# Mutational analysis of a minibinder against a transcriptional regulator

The target was a transcriptional regulator, or possibly one domain of it: MSNLLLTKVAQKRGSRAGGELVEVLQSIGVQRNYALVLTSLSADDWTDSTNLQKSCGLRQPEVSVAIRELLEGEMVEVEPQRNGQRGRPRHMYRLKGGLFEIIKPYVDEAEAELKKLEGNLSRLNEVSEALANNATS

The starting minibinder was: MSKKIRKLNRILQAMAETVNAMRATLRRIRELQQRAEDGEADDDDEFEFLELLYQARQYVRIFKRLYRRFMKIL

Co-folded model of the target and the binder:
Amino acid sequence: MSNLLLTKVAQKRGSRAGGELVEVLQSIGVQRNYALVLTSLSADDWTDSTNLQKSCGLRQPEVSVAIRELLEGEMVEVEPQRNGQRGRPRHMYRLKGGLFEIIKPYVDEAEAELKKLEGNLSRLNEVSEALANNATS
Amino acid sequence: MSKKIRKLNRILQAMAETVNAMRATLRRIRELQQRAEDGEADDDDEFEFLELLYQARQYVRIFKRLYRRFMKIL
Repeated sequence: MSNLLLTKVAQKRGSRAGGELVEVLQSIGVQRNYALVLTSLSADDWTDSTNLQKSCGLRQPEVSVAIRELLEGEMVEVEPQRNGQRGRPRHMYRLKGGLFEIIKPYVDEAEAELKKLEGNLSRLNEVSEALANNATS
Repeated sequence: MSKKIRKLNRILQAMAETVNAMRATLRRIRELQQRAEDGEADDDDEFEFLELLYQARQYVRIFKRLYRRFMKIL
């Protein structure tokens, strides 16, 4: 379900799903390696780091950094150990949700930016008023 | 000085308009997020969501350009 929504966005923009979706994510501020990993993940299927390296064209350290950041941003989830494969445990990853959930941290960032702009505007209004008052003295 | 103050106030007005536009953009984004939580979001809502977020980022760039112009005149 969640990957279907991202695929529909890419198809509606008239390009191949993987390439255009990476560019769309970059346009809203997602770092390229993170966008590559995101577009290689599925909400329906679990995958491991080795498969991500192959599908993204990234080396292990690049995938590891991206996965850590995506986990912190709650865009990706890791399979609990109890539900893992018997024998040698491996970390398996998948998308945590659909478009609105995945992009939520970037909305939060934009809201924080708005508060900064409002504060800066307020301070500059005070500066301009002070200048006007001195000019009339 | 009166001419300088008028220039600064024109820039402040443009900055205020940019902030108001960004605020309206984020308000619409929150409405789309609510529609998604309610199970009512469709493909058009998803495209609008992404375009609005891109637009919000452009308003930040516009504001920063105006801020630099203000500081140059100050």

None of these binders was made or assayed, so every structure and binding effect described is a prediction.

1. The first round introduced Ala41Val+Leu53Arg+Arg57Lys+Val60Ile into the binder. Ala41 had touched target Phe100, and Leu53 target Ile28, Tyr106 and Val107. Arg57 had hydrogen-bonded to the target backbone at Ser27 and Ile28, while Val60 grazed target Glu113 and Leu117. Predicted affinity fell sharply, and the starting design remained the parent. The pose shifted, with Arg53 reaching the backbone of target Gly73 and Lys57 pairing with target Glu72. Placing a charge in a hydrophobic patch may have displaced the binder.

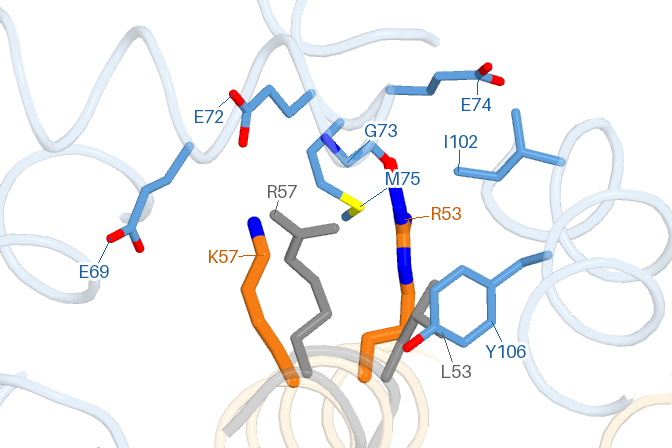
Leu53Arg+Arg57Lys near target Glu72, Gly73 and Tyr106, with the old binder overlaid on the new pose (old side chains gray, new orange, target residues blue). Each close-up shows one of several predicted models, with close polar atoms joined by dashes; the discussion ignores those that don't recur across predictions.

2. Met15Leu+Leu50Ala+Leu53Tyr+Phe63Pro altered Leu53 again, together with residues contacting target Leu124 (Met15), Val9, Val24 and Leu99 (Leu50), and Leu117, Asn120 and Leu121 (Phe63). The variant was predicted to bind far more weakly and was discarded. Tyr53 found hydrophobic partners, but Ala50 only brushed target Val9 and Pro63 kept only target Leu117. Lost packing and a proline within the second helix were plausible causes.

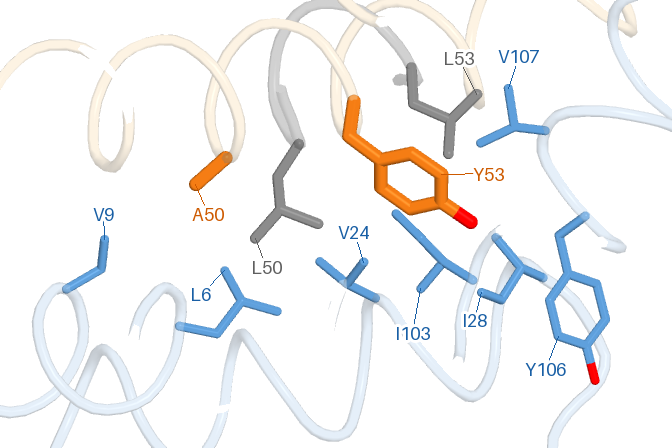
Leu53Tyr+Leu50Ala with target Val9, Val24, Ile28, Ile103 and Val107.

3. In Arg10Ala+Gln13Glu+Leu53Met+Lys72Arg, only Leu53, lying against target Ile28, Tyr106 and Val107, had steady contacts. Predicted affinity rose, and this variant became the parent. Met53 retained those partners and added target Ile103, while binder Lys64 gained a salt bridge to target Glu113. Flexible methionine may have filled the patch better, although the three mutations outside the interface could also have contributed.

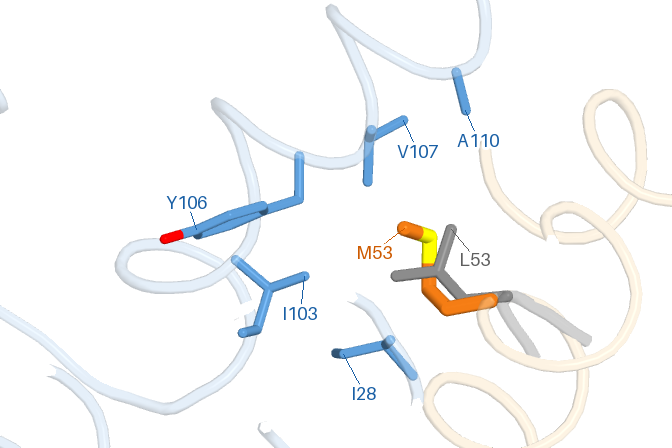
Leu53Met among target Ile28, Ile103, Tyr106 and Val107.

4. Ile5Gln+Ala16Ser+Ala36Asp+Asp43Glu came next. Ile5 had touched target Ala132, Ala36 had touched target Phe100, and Ala16 had grazed target Leu121; Asp43 had no steady partner in this parent. The predicted effect was neutral, so the parent was kept. Gln5 added a hydrogen bond to target Ser128, and the other contacts stayed much the same, suggesting that these sites tolerated polar side chains.

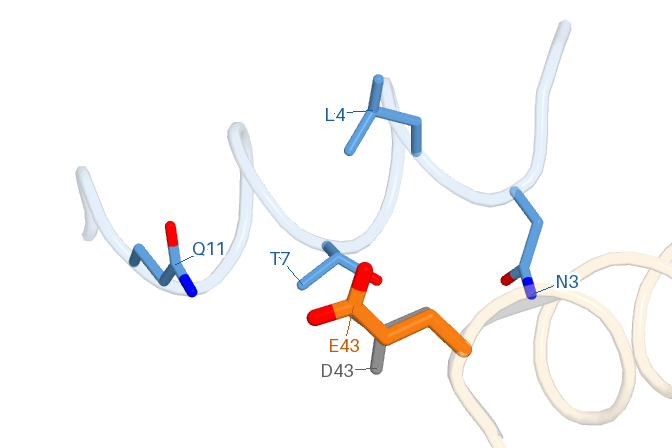
Asp43Glu near target Asn3, Leu4, Thr7 and Gln11.

5. Arg23Pro+Leu26Tyr+Ile29Lys+Glu46Arg replaced Arg23, which formed a salt bridge with target Glu118, and residues touching target Ala110, Glu111 and Leu114 (Leu26), Val107 (Ile29), and Leu99 and Phe100 (Glu46). By the model, the variant was much less likely to bind, and it was dropped. It could not be placed reliably on the target, so its contacts were unknown. A mid-helix proline and a lysine facing hydrophobic surface were both possible liabilities.

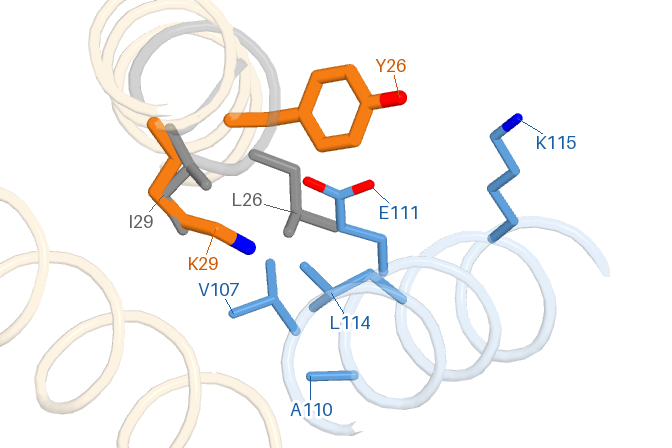
Leu26Tyr+Ile29Lys with target Val107, Ala110, Glu111 and Leu114.

6. Ile5Gln+Gln33Met+Phe47Met+Glu51Arg changed the binder's contacts with target Ala132 (Ile5), Val107 (Gln33) and Val9 (Phe47), along with the unpartnered Glu51. Predicted affinity was essentially unchanged, and the parent stayed. Met33 extended to target Phe100 and Lys104, Met47 moved to target Leu5, and binder Asp43 paired with target Lys8. The contacts did not explain why these additions brought no benefit.

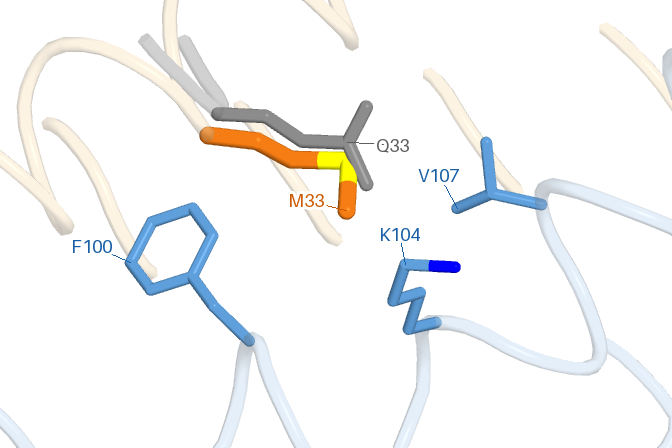
Gln33Met beside target Phe100, Lys104 and Val107.

7. Before Gln33Ile+Ala36Ile+Tyr54Asp+Phe70Tyr, the four binder residues had touched target Val107, Phe100, Ser27 and Leu124, respectively. The predicted effect was negative, and the variant was set aside. Ile33 reached target Phe100 and Tyr70 hydrogen-bonded to the backbone of target Leu124, but Ile36 had no steady contact and Asp54 scarcely reached target Ser27. Those losses may have outweighed the gains.

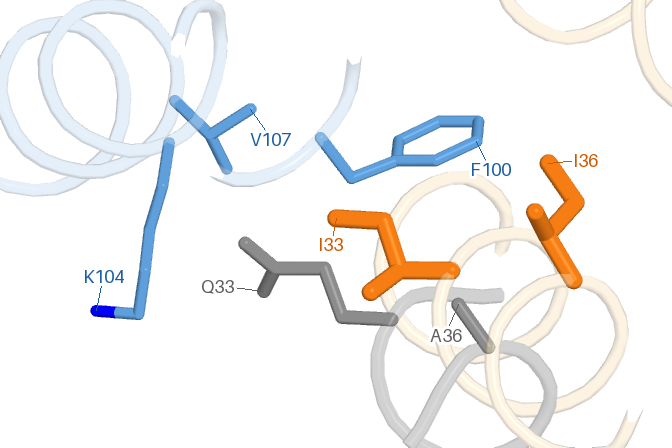
Gln33Ile+Ala36Ile near target Phe100, Lys104 and Val107.

8. Gln33Met+Asp43Glu+Phe47Met+Tyr54His involved the unpartnered Asp43 and residues touching target Val107 (Gln33), Val9 (Phe47) and Ser27 (Tyr54). This variant was predicted to bind more tightly and became the new parent. His54 hydrogen-bonded to target Ser27, and both methionines sat as in round 6. Glu43 lay against target Leu4 and Leu5 and formed a salt bridge with Lys8, while binder Glu46 gained contacts with target Ser2 and Asn3. All but Tyr54His had appeared in neutral rounds, so the benefit may have come from the histidine or from a combined hold on the target's N-terminus.

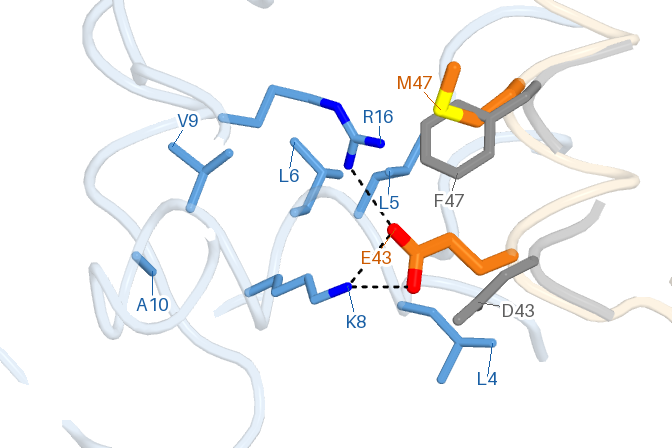
Asp43Glu+Phe47Met with target Leu4, Leu5, Lys8 and Val9.

9. Ile5Leu+Ala36Gly+Met53Ile+His54Tyr affected contacts with target Leu131 and Ala132 (Ile5) and Phe100 (Ala36), as well as the Met53 patch and the His54 hydrogen bond. Predicted affinity fell, leaving the parent in place. Ile53 lost target Ile103 and Tyr106, Tyr54 touched target Ser27 without a hydrogen bond, and Leu5 and Gly36 also made less contact. Branched isoleucine probably lacked the reach of methionine, though no mutation was isolated.

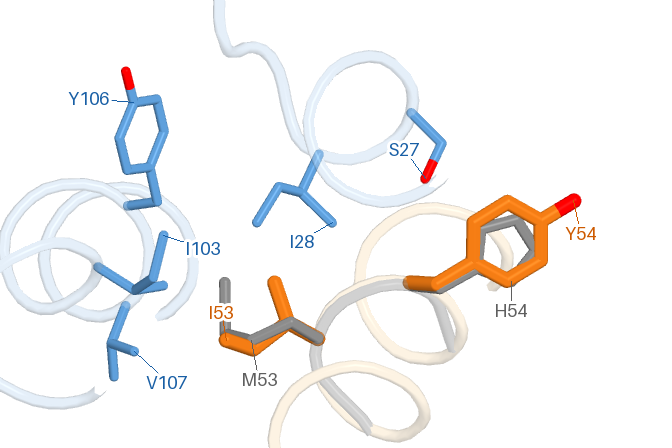
Met53Ile+His54Tyr with target Ser27, Ile28, Ile103, Tyr106 and Val107.

10. Ile5Trp+Arg23Lys+Phe49Arg+Leu74Ile replaced Phe49, which covered target Leu99, Phe100, Ile103 and Val107, and residues contacting target Leu131 and Ala132 (Ile5), Glu118 (Arg23) and Val127 (Leu74). The predicted effect was strongly negative, and the variant was rejected. Lys23 preserved the salt bridge, but Arg49 kept only target Phe100 and Ile103, and binder Leu32 and Ala41 lost target Phe100. A charge in this hydrophobic cluster was the likeliest cause.

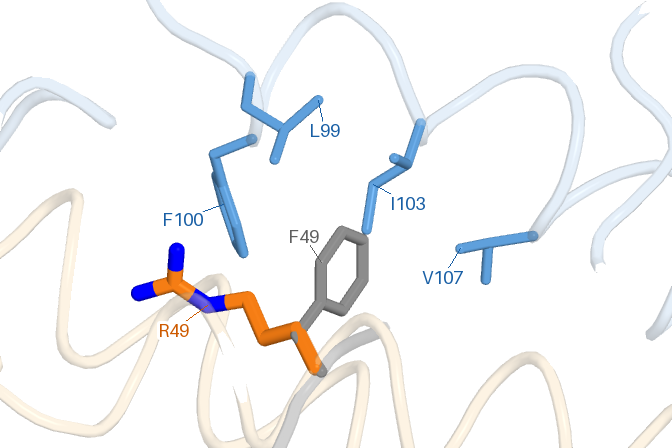
Phe49Arg against target Leu99, Phe100, Ile103 and Val107.

11. Leu12Ala+Met53Leu+Arg57Phe+Met71Ala restored leucine in the Met53 patch and replaced Arg57, which bonded to the target backbone. Leu12 had touched target Leu124 and Asn125, and Met71 had grazed target Leu124. The variant was predicted to bind more weakly and was not retained. Leu53 lost target Ile103, both alanines made little or no contact, and Phe57 turned toward target Glu109 and Ala110. Reduced packing and the missing hydrogen bonds probably both mattered.

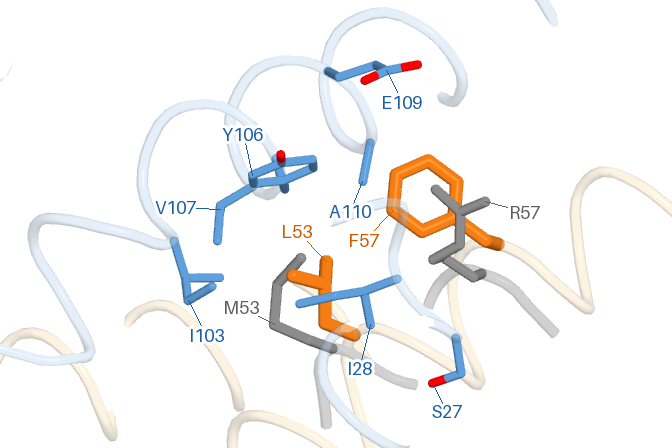
Met53Leu+Arg57Phe with target Ser27, Ile28, Ile103, Glu109 and Ala110.

12. Leu12Phe+Met47Arg+Leu50Phe+Arg57Ala changed residues touching target Leu124 and Asn125 (Leu12), Leu5 (Met47), Val24 and Leu99 (Leu50), and Ser27 and Ile28 (Arg57). Predicted affinity fell steeply, and the parent was kept. Both phenylalanines reached additional target residues, but Arg47 had no steady partner and Ala57 formed no hydrogen bonds. The extra bulk apparently did not compensate, and may have disturbed the fit.

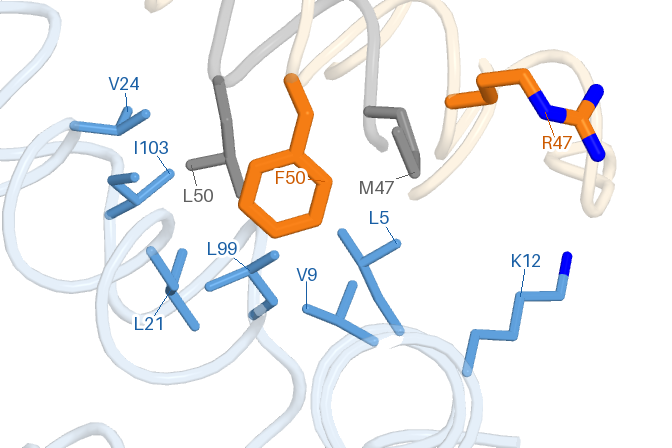
Leu50Phe+Met47Arg near target Leu5, Val9, Leu21, Val24 and Leu99.

13. Glu46Tyr+Phe49Leu+Arg57Ser+Val60Trp included Glu46, which hydrogen-bonded to target Ser2 and the backbone from Asn3 to Leu5. Phe49 had occupied the cluster around target Phe100, Arg57 had bonded to the target backbone, and Val60 had touched target Glu113. Binding was much less likely, by the model, and the variant was abandoned. Trp60 added target Leu117 and Ser57 bonded to target Ser27, but Tyr46 lost the hydrogen bonds and Leu49 kept only target Ile103. A carboxylate probably suited the backbone amides at the target's N-terminus better than a ring did.

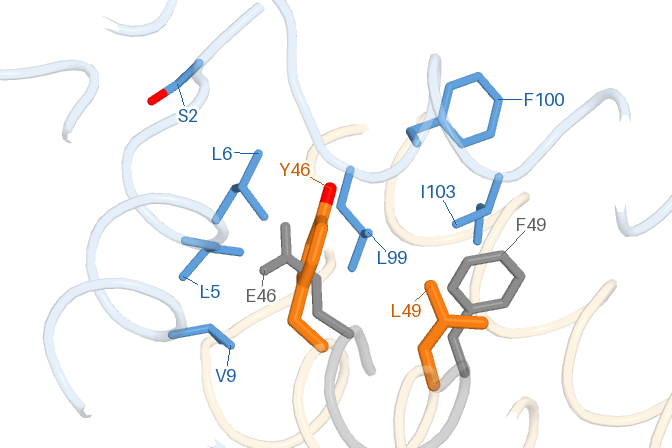
Glu46Tyr+Phe49Leu with target Ser2, Leu5, Leu99, Phe100 and Ile103.

14. Leu12Phe+Glu46Ala+Phe49Tyr+Phe70Ile again altered the Glu46 network and the Phe49 cluster, along with two residues touching target Leu124. The variant was predicted to bind much more weakly and was discarded. Phe12, Tyr49 and Ile70 kept their partners, and Tyr49 added a hydrogen bond to the backbone of target Phe100. Ala46 made only glancing contacts, which pointed to the lost glutamate, although Leu12Phe had also accompanied the decline in round 12.

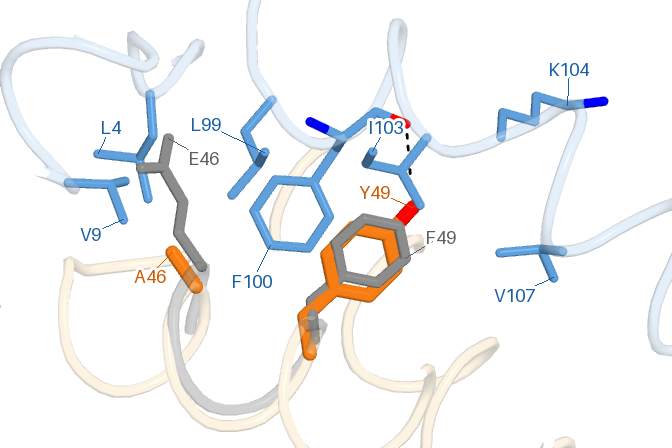
Glu46Ala+Phe49Tyr with target Leu4, Leu99, Phe100, Ile103 and Val107.

15. Ala16Leu+Met22Leu+Phe49Leu+Phe63Leu placed leucine at sites facing target Leu121 (Ala16), Ala110 and Leu114 (Met22), the Phe100 cluster (Phe49), and Leu117, Asn120 and Leu121 (Phe63). The predicted effect was negative, so the parent stayed. Leu16 sat more firmly against target Leu121, but Leu22 lost target Ala110, Leu49 lost target Val107, and Leu63 retained only target Leu117. Hydrophobicity alone seemed insufficient without the reach of the original side chains.

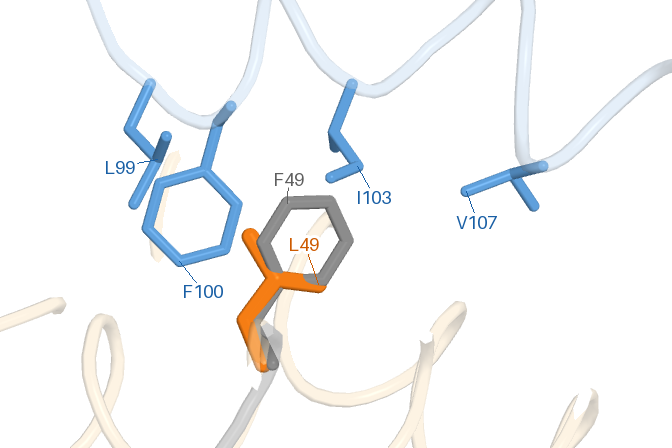
Phe49Leu beside target Leu99, Phe100, Ile103 and Val107.

16. Arg23Phe+Leu32Arg+Met53Phe+Arg57Lys replaced the partners of target Glu118 (Arg23), Phe100 (Leu32), the Ile28 patch (Met53) and the backbone at Ser27 and Ile28 (Arg57). Predicted affinity fell markedly, and the variant was dropped. Phe23 could not form the salt bridge, Arg32 and Lys57 had no steady contacts, and Phe53 exchanged target Tyr106 and Val107 for Val24. As in round 1, lysine did not reproduce the backbone bonds, suggesting that charge alone was not enough at binder position 57.

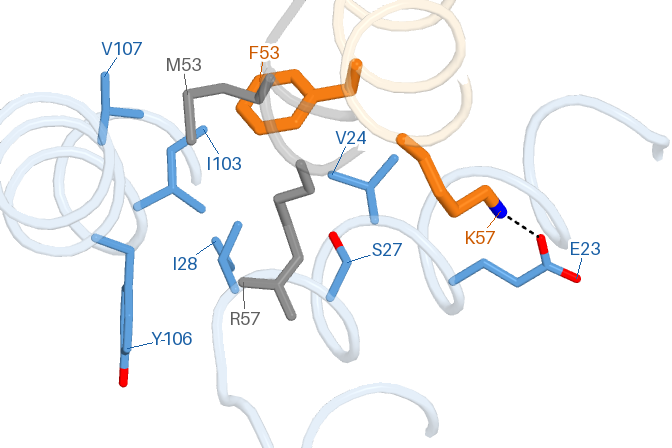
Met53Phe+Arg57Lys with target Val24, Ser27, Ile28, Tyr106 and Val107.

The best design overall came from round 8, carried the round 3 mutations, and was predicted to bind more tightly than the starting design, with a confidently modelled interface: MSKKIRKLNAILEAMAETVNAMRATLRRIRELMQRAEDGEADEDDEMEFLELMHQARQYVRIFKRLYRRFMRIL

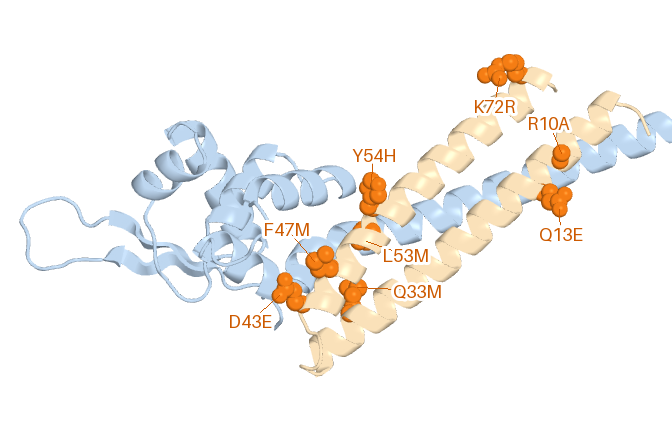
The final complex, with the target pale blue, the binder pale orange, and side chains differing from the start as orange spheres.

Because mutations always came in groups, preferences at single positions remained inferences. The predictions favored hydrophobic side chains of the right reach along the target's helices. Binder Phe49, Leu50 and Met53 covered the surface formed by target Val24, Ile28, Leu99, Phe100, Ile103 and Val107, with Ile29, Leu32 and Met33 alongside. Binder Leu12, Met22, Leu26 and Phe63 continued the interface from target Ala110 to Leu124.

The favored polar residues were binder Glu46 at the target's N-terminal backbone, Glu43 at target Lys8, His54 at target Ser27, Arg57 at the backbone of target Ser27 and Ile28, and a positive residue at 23 facing target Glu118. The predictions disfavored positive charges at binder positions 29, 32, 49 and 53, prolines within the helices, smaller side chains at 49, 50 and 63, and every tested replacement of Glu46 or Arg57.